Scientist: What is the target?

Colleague: The transcriptional regulator BetI from Faecalicoccus, or possibly one domain of it. The site is a helical surface, largely hydrophobic, with charged residues around it.

Scientist: The target sequence is: MAAFQEFGTLGYENVNIEKICKVHGISKGMMYHYFSNKDDLFLACVQKVIEDLTSFVQKHLPEIENKDVSLSIRDFILLRQTYFDHHLQQKAIMETAMVRPPAHLKVQIHDLRKPLIEINHKFLKEQLKKINLRKEIDEEKAIRYIETLDIFFQSILREFVSDSTQNMNTLIQGVNDLLDLFLFGIIEQEL

The starting design, a 65-residue minibinder, is: RNFKFLEELIKVMEYLYRRMVRSSSSSDGFSERFIENAKELLEILKERLERMKEAAERREERRRR

In silico complex, binder last:
């Protein structure tokens, strides 16, 4: 809890275990009993966020996976936004880990993400099997394009959208339209 | 549909893509594979949008005749 607040507010570089203990009234002995250094504490925070997000995604997959393919993929892309709207401190930690990770922790953070990456890949693969892809379209390439679109969406949210509900609804409609445009371009068209 | 809004989103995506390319040589840059995927995605979206606009214009012309 306290570590989420400090990492989310100050960033990895500016966080100090001793300061966390002082500001939040936590025993240094207790903290060092569980965490040897700042890296251990940060990785534990990232792991907790990933575990909680993974549980949320797995809980909600049955609700979305049987919809129309375009709607299912849209709702899947929006699951992370939905989760983090209610977990702002975790959002800040995950953004650091994903966008600007400490260079010496990149591999360890990637390894922590693997179970979620696999769930995402499996879901998209299952959805793409429901449509008749054009023969020249590689299924794995289509998955990477959808993942790339998700990254653009997250960047747009971060940099260009105010906190107003109206701007969010407009962007959600834009995601729907872009996803439909993309899918129309990769689905075999009937005569 | 709302072609103007789609064009605006694609322009924002192009802006972000250009930043990714500029930063790709730094320690904070995206991988070359990701940059290639982003370029290809943008090309697909732009081509598809233009085809949809052309089809809409042909329907409007036929309706006027």
């Amino acid at each position: 809890m306290a570590a989420f607040q400090e990492f989310g507010t100050l960033g990895y570089e500016n966080v100090n275990i001793e300061k966390i203990c002082k500001v939040h009234g936590i025993s240094k002995g207790m903290m060092y009993h569980y965490f040897s250094n700042k890296d251990d504490l940060f990785l534990a925070c990232v792991q907790k966020v990933i575990e909680d997000l993974t549980s949320f995604v797995q809980k909600h997959l049955p609700e979305i996976e049987n919809k129309d393919v375009s709607l299912s993929i849209r709702d899947f892309i929006l699951l992370r936004q939905t989760y983090f709207d209610h977990h702002l401190q975790q959002k800040a930690i995950m953004e650091t880990a994903m966008v600007r990770p400490p260079a010496h922790l990149k591999v360890q953070i990637h390894d922590l993400r693997k179970p979620l990456i696999e769930i995402n890949h499996k879901f998209l693969k299952e959805q793409l099997k429901k449509i008749n892809l054009r023969k020249e379209i590689d299924e794995e390439k289509a998955i990477r394009y959808i993942e790339t679109l998700d990254i653009f969406f997250q960047s747009i949210l971060r940099e260009f959208v105010s906190d107003s509900t109206q701007n969010m609804n407009t962007l959600i409609q834009g995601v729907n339209d872009l996803l439909d445009l993309f899918l129309f371009g990769i689905i075999e068209q009937e005569l | 549909r709302n072609f103007k809004f789609l064009e605006e989103l694609i322009k924002v995506m192009e802006y972000l893509y250009r930043r990714m390319v500029r930063s790709s040589s730094s320690s904070d840059g995206f991988s070359e594979r990701f940059i290639e995927n982003a370029k290809e995605l943008l090309e697909i979206l732009k081509e598809r949008l233009e085809r949809m606009k052309e089809a809409a214009e042909r329907r409007e012309e036929r309706r006027r005749r």

How does it sit?

Colleague: Two binder helices lie across the site. Every structure and outcome here is computed, and none rests on measured binding. Each trial is compared with the working design, the best so far. Residues numbered up to 65 below are the binder's, and higher numbers are the target's.

Scientist: The first trial puts glycine in place of Ser27, tyrosine in place of Phe30 and threonine in place of Asn37. What happens?

Colleague: In the loop, Ser27 makes a backbone hydrogen bond to Lys106, and Phe30 has no steady partner. Asn37, on the second helix, grazes Lys141, Arg144, Tyr145 and Thr148. The variant is predicted to bind better and becomes the working design. Gly27 loses the bond, but Tyr30 reaches Val99 and Thr37 rests against Arg144 and Tyr145. The added packing probably outweighs the loss.

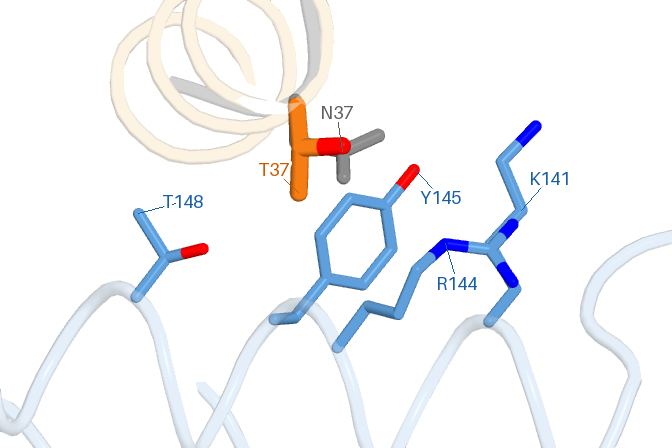
Threonine in place of Asn37 near Arg144 and Tyr145, with the old side chain gray, the new one orange and target residues blue. Dashes in these pictures mark polar contacts in a single prediction; some don't hold up in repeat predictions, and the text doesn't count them.

Scientist: What about histidine in place of Leu42, glutamine in place of Arg48 and tyrosine in place of Arg51?

Colleague: Leu42 brushes Phe152, and Arg51 has no lasting contact. Arg48 lies against Leu181, Phe184 and Gly185, near the similarly charged Arg134. Predicted affinity is lower. Tyr51 picks up Phe184, but Gln48 loses it and His42 holds nothing. Removing the charge repulsion apparently isn't enough.

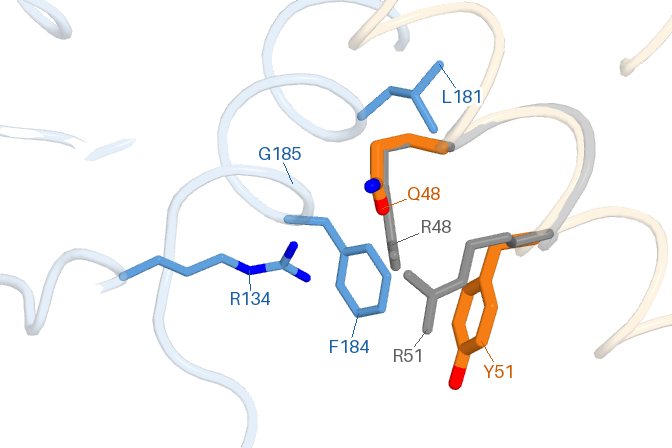
Glutamine in place of Arg48 and tyrosine in place of Arg51, near Leu181 and Phe184.

Scientist: And histidine in place of Phe34, with arginine in place of Thr37?

Colleague: Phe34 covers Thr148 and Ile151, while Thr37 meets Arg144 and Tyr145. The pair underperforms badly in silico, and the binder shifts. His34 has no steady contact, and Arg37 brings positive charge beside Arg144. Lost hydrophobic packing and repulsion may both contribute.

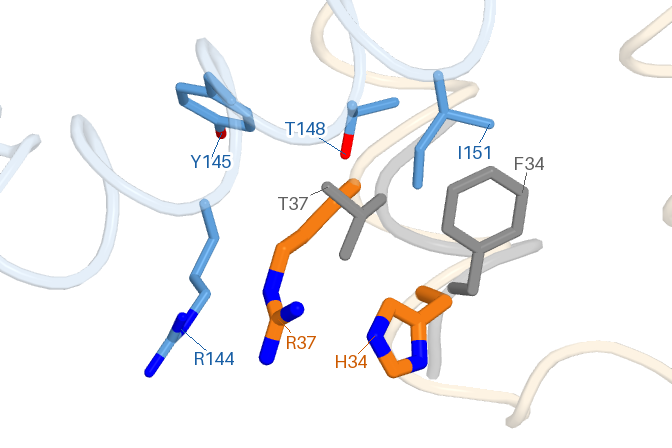
Histidine in place of Phe34 and arginine in place of Thr37, near Arg144 and Ile151.

Scientist: Next come aspartate in place of Leu6, glutamine in place of Arg33, methionine in place of Leu41 and lysine in place of Arg48.

Colleague: Leu6 touches Asp177 and Leu178, Arg33 sits near Arg144, and Arg48 lies along Leu181, Phe184 and Gly185. Leu41 nestles among Tyr145, Thr148, Leu149, Phe152 and Phe182. This set is predicted to diminish binding. Gln33 and Lys48 ease repulsions, but Asp6 creates one with Asp177 and Met41 loses Tyr145, which may tip the balance.

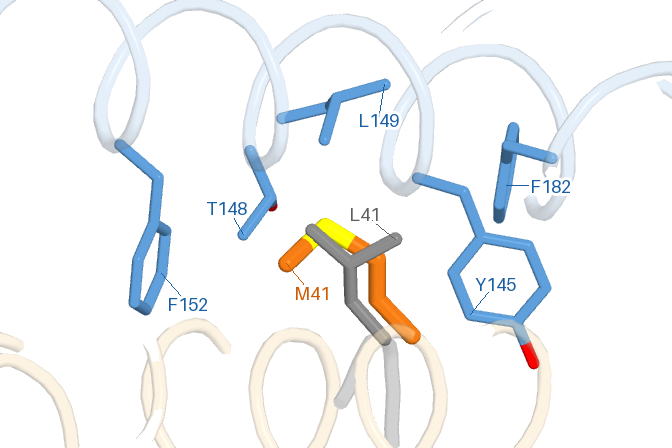
Methionine in place of Leu41, among Tyr145, Leu149, Phe152 and Phe182.

Scientist: Suppose we put glycine in place of Arg33, isoleucine in place of Thr37, histidine in place of Leu41 and lysine in place of Arg51?

Colleague: Arg33 and Thr37 neighbor Arg144, Leu41 fills its hydrophobic pocket, and Arg51 is free. The combination is predicted to be very harmful. No reliable pose emerges, so its contacts are unknown. Burying polar histidine could be costly, as could flexible glycine in a helix.

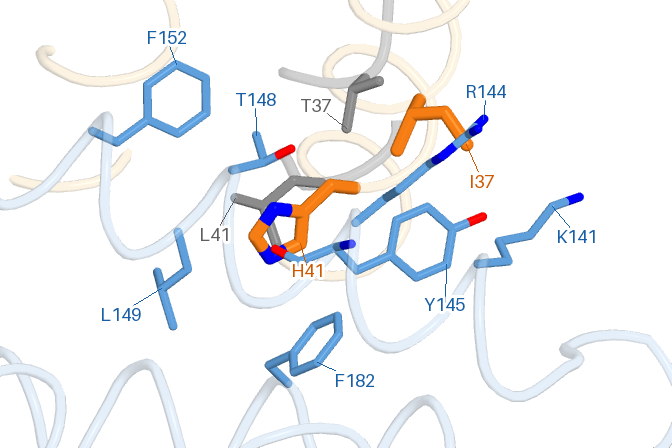
Histidine in place of Leu41 and isoleucine in place of Thr37, near Tyr145 and Phe152.

Scientist: How about asparagine in place of Met13, arginine in place of Tyr17 and asparagine in place of Arg33?

Colleague: On the first helix, Met13 meets Leu149 and Phe152, and Tyr17 also touches Phe152. Arg33 is beside Arg144. Predicted affinity is much lower, and the binder's placement is uncertain. Polar groups probably make poor partners for that hydrophobic patch.

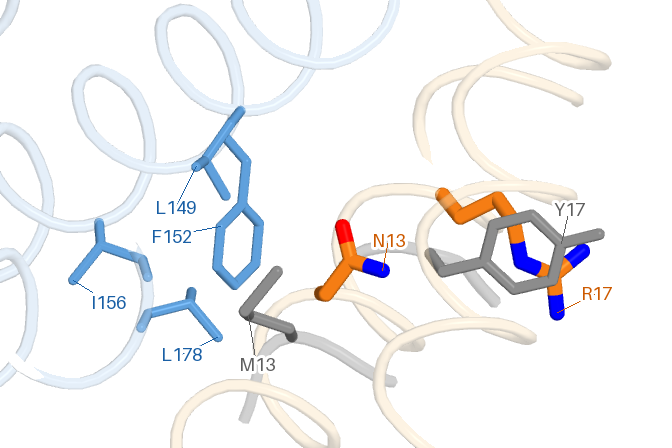
Asparagine in place of Met13 and arginine in place of Tyr17, near Leu149 and Phe152.

Scientist: Take tyrosine in place of Leu16, histidine in place of Leu42 and isoleucine in place of Leu45.

Colleague: Leu16 contacts Phe152, Ser155 and Phe160, Leu42 skims Phe152, and Leu45 rests on Leu181 and Phe182. This variant is predicted to bind far worse. Ile45 keeps its partners, while His42 has none. Tyr16 hydrogen-bonds to Glu159 but loses Phe160, and the salt bridge from Arg19 to Glu159 disappears. The larger ring may disturb its neighbors.

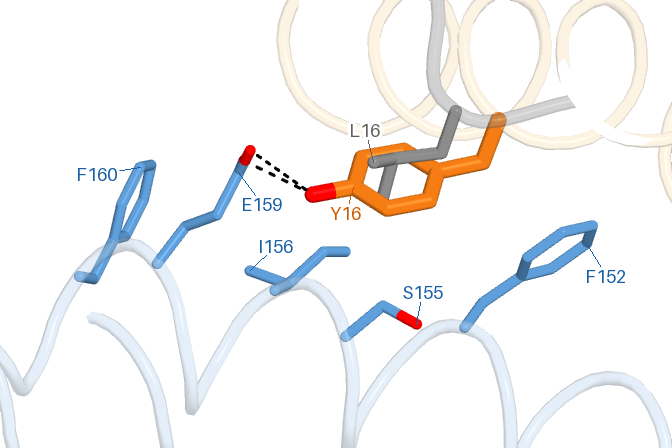
Tyrosine in place of Leu16, near Phe152, Glu159 and Phe160.

Scientist: What follows from tyrosine in place of Arg19 and asparagine in place of Tyr30?

Colleague: Arg19 pairs with Glu159, and Tyr30 leans on Val99. Together the replacements are predicted to diminish binding sharply. Neither new residue holds the target, so losing both the salt bridge and the loop contact is the likely cost.

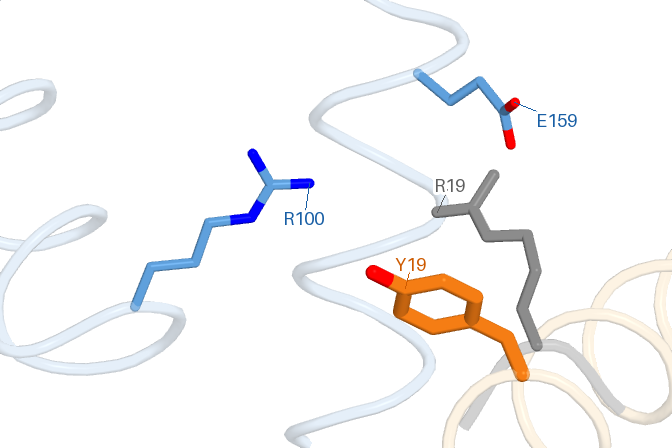
Tyrosine in place of Arg19, with Arg100 and Glu159.

Scientist: And phenylalanine in place of Val12, tyrosine in place of Leu41 and phenylalanine in place of Arg48?

Colleague: Val12 touches Ile156 and Phe160, Leu41 occupies the pocket by Phe152, and Arg48 flanks Phe184. The trio underperforms severely in silico, with no trustworthy pose. The rings may be too bulky for surfaces already in close contact.

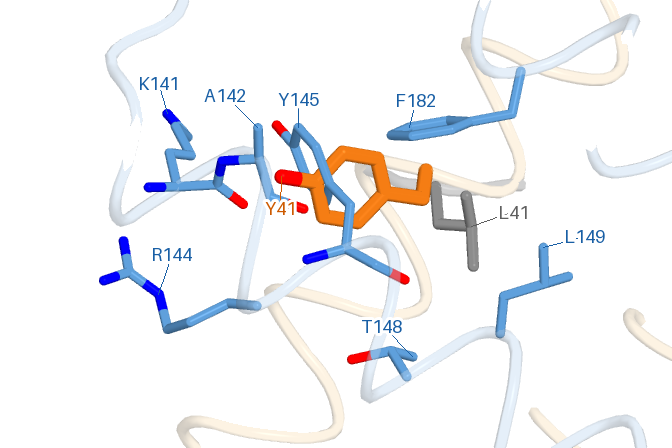
Tyrosine in place of Leu41, laid onto the working design's pose near Tyr145, Leu149 and Phe182.

Scientist: What of isoleucine in place of Leu6 and proline in place of Tyr15?

Colleague: Leu6 lies against Asp177 and Leu178, and Tyr15 against Phe160. The variant is predicted to bind much worse, and how it would sit is unclear. Proline is the likelier cause, since it interrupts a helix's backbone hydrogen bonds, but this trial can't separate the two.

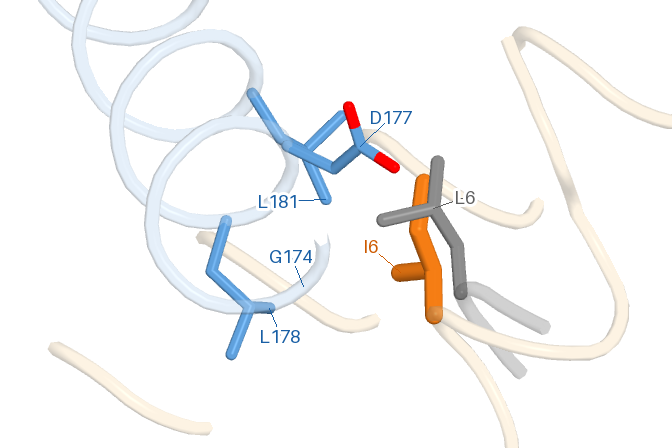
Isoleucine in place of Leu6, near Asp177 and Leu178.

Scientist: Now consider glutamine in place of Ala38, isoleucine in place of Leu42, proline in place of Arg48 and tyrosine in place of Arg51.

Colleague: Ala38 touches Phe152, Leu42 only just does, Arg48 spans Leu181, Phe184 and Gly185, and Arg51 is unengaged. Predicted affinity is far lower. Pro48 keeps that packing and Tyr51 reaches Phe184, but Gln38 trades Phe152 for Thr148, Ile42 loses touch, and the first helix sheds contacts. Proline may strain the second helix and unsettle the fit.

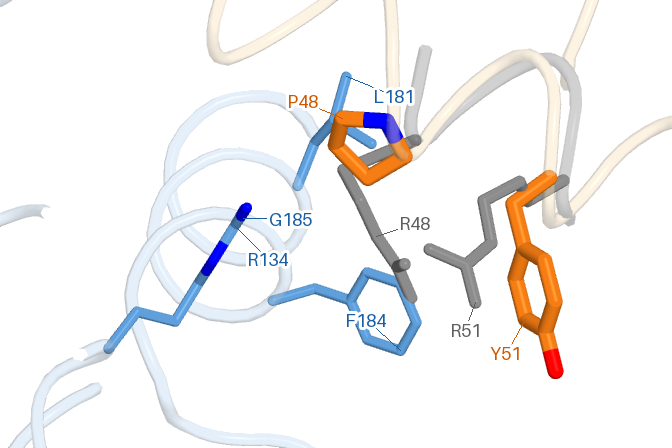
Proline in place of Arg48 and tyrosine in place of Arg51, near Phe184 and Gly185.

Scientist: How does it fare with methionine in place of Leu9, lysine in place of Arg33, proline in place of Ala38 and glutamine in place of Arg48?

Colleague: Leu9 covers Gly174 and Leu178, Arg33 is near Arg144, Ala38 meets Phe152, and Arg48 borders Phe184. The set underperforms in silico. Met9 keeps its partners, Lys33 has none, and Gln48 loses Phe184. Pro38 adds Thr148, yet nearby Phe34 lets go of Thr148 and Ile151, perhaps because proline distorts that turn.

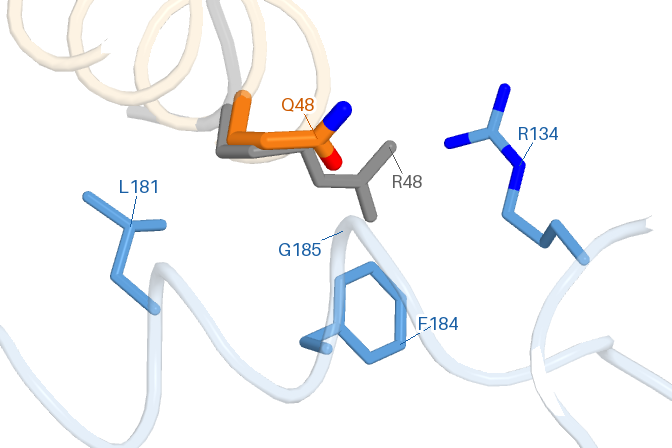
Glutamine in place of Arg48, near Arg134, Leu181 and Phe184.

Scientist: What about alanine in place of Leu6 and serine in place of Arg48?

Colleague: Leu6 contacts Asp177 and Leu178, and Arg48 lies over Leu181, Phe184 and Gly185, close to Arg134. The pair is predicted to boost binding and is carried forward. Ala6 only grazes the target, while Ser48 hydrogen-bonds to the backbone of Leu181 and Gly185. Glutamine also removed the repulsion but made no such bonds, so the short hydroxyl side chain may be what suits this spot, though Ala6 could contribute.

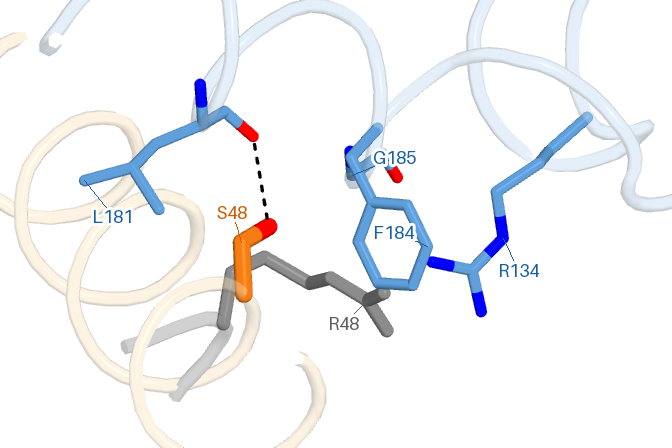
Serine in place of Arg48, near Arg134, Leu181 and Gly185.

Scientist: And lysine in place of Arg33, with alanine in place of Ile44?

Colleague: Arg33 neighbors Arg144, and Ile44 now touches Tyr145, Gly185 and Ile186. The change is predicted to be harmful. Lys33 brushes Arg144, while Ala44 holds nothing, probably being too short to reach isoleucine's partners.

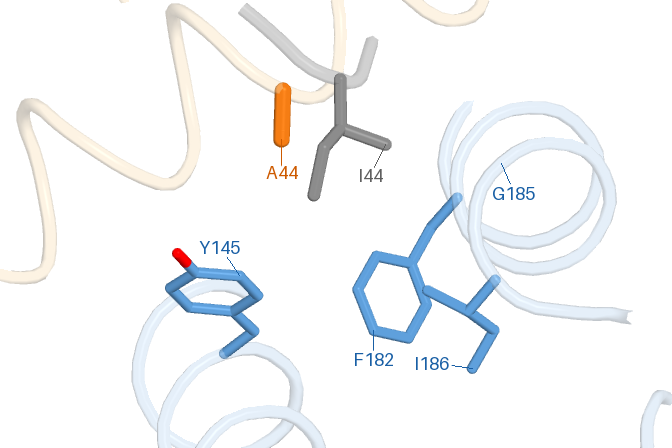
Alanine in place of Ile44, near Tyr145, Gly185 and Ile186.

Scientist: What happens with glutamine in place of Phe5 and leucine in place of Phe34?

Colleague: Phe5 rests on Gln173 and Gly174, and Phe34 on Thr148 and Ile151. The replacements are predicted to be harmless, with no clear gain, so the working design stays. Gln5 only skims the surface, and Leu34 keeps both partners. Neither position seems to need a ring.

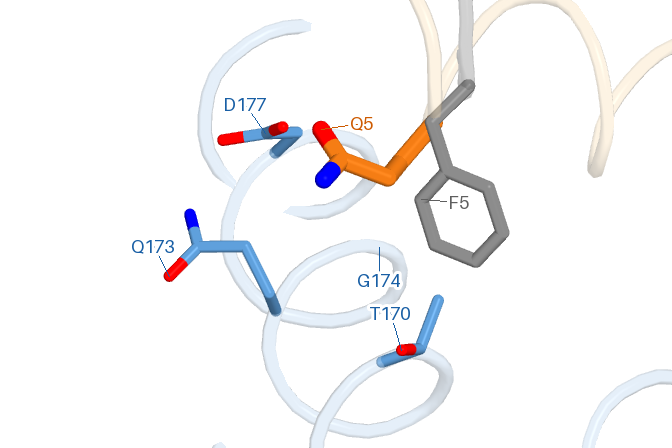
Glutamine in place of Phe5, near Gln173, Gly174 and Asp177.

Scientist: Then methionine in place of Arg1, arginine in place of Phe5, lysine in place of Ser23 and isoleucine in place of Arg51?

Colleague: Arg1 forms a salt bridge with Asp177, Phe5 covers Gln173 and Gly174, and Ser23 has no partner. Arg51 now touches Phe184, close to Arg134. This variant outperforms in silico and becomes the working design. Arg5 keeps the ring's contacts and takes over the salt bridge, while Met1 lies against Asp177, Asp180 and Leu181. Ile51 holds Phe184 without the repulsion, and Lys23 stays free. Better matching of charge and packing probably helps, though no replacement is isolated.

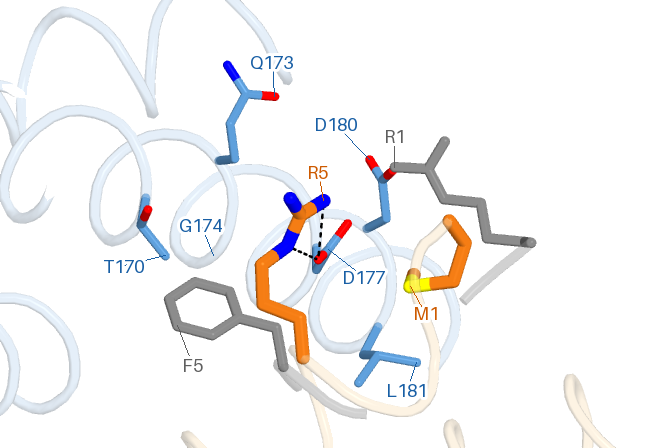
Arginine in place of Phe5 and methionine in place of Arg1, near Asp177 and Leu181.

Scientist: How about alanine in place of Met13, serine in place of Arg19 and leucine in place of Ala38?

Colleague: Met13 touches Leu149 and Phe152, Arg19 pairs with Glu159, and Ala38 meets Phe152. Predicted affinity is lower. Ala13 loses Leu149, and Ser19 makes no salt bridge. Leu38 adds Thr148, but Tyr17 and Leu41 come off Phe152, possibly crowded away.

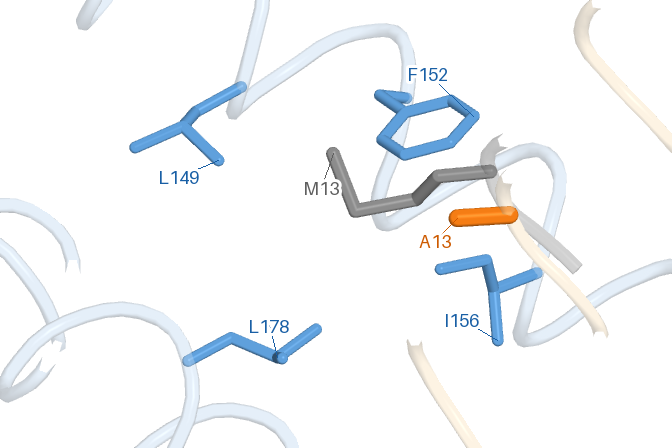
Alanine in place of Met13, near Leu149 and Phe152.

Scientist: And alanine in place of Met13, with tryptophan in place of Leu16?

Colleague: Met13 contacts Leu149 and Phe152, and Leu16 contacts Phe152 and Phe160. The pair is predicted to bind worse. Ala13 keeps only Phe152. Trp16 gains Thr148 and Ile156 but loses Phe160, while Tyr17, Met20 and Ala38 all leave Phe152. One large ring seems a poor substitute for several snug contacts.

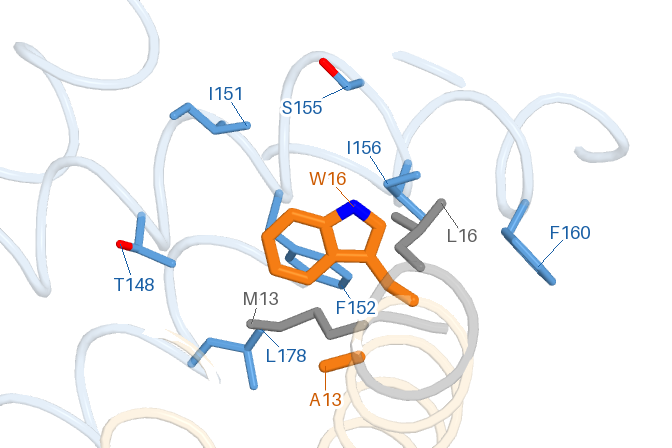
Tryptophan in place of Leu16 and alanine in place of Met13, near Phe152, Ile156 and Phe160.

Scientist: Which design is best overall?

Colleague: The working design, which carries Met1, Arg5, Ala6, Lys23, Gly27, Tyr30, Thr37, Ser48 and Ile51. It is predicted to bind far better than the start, with a confidently modelled interface. Its sequence is: MNFKRAEELIKVMEYLYRRMVRKSSSGDGYSERFIETAKELLEILKESLEIMKEAAERREERRRR

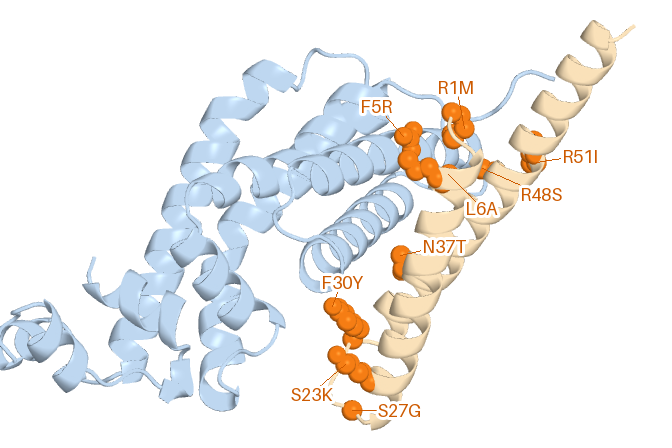
The final complex, with the target pale blue, the binder pale orange and side chains that differ from the start as orange spheres.

Scientist: So what does this target want from a binder?

Colleague: The predictions favor a close hydrophobic fit around the target's Phe152, supplied by Met13, Leu16, Tyr17, Met20, Ala38 and Leu41. Leu9, Val12, Tyr15, Ile44 and Leu45 extend that surface, and position 34 appears to accept phenylalanine or leucine.

At the edges, they favor arginines at 5 and 19 facing Asp177 and Glu159, threonine at 37, serine at 48 to reach the target's backbone, and isoleucine at 51 against Phe184.

Since replacements came in groups, each preference is an inference. Still, the predictions argue against polar residues or larger rings in the core, trimming Met13 or Ile44, proline within the helices, and new like charges beside Arg144 or Asp177.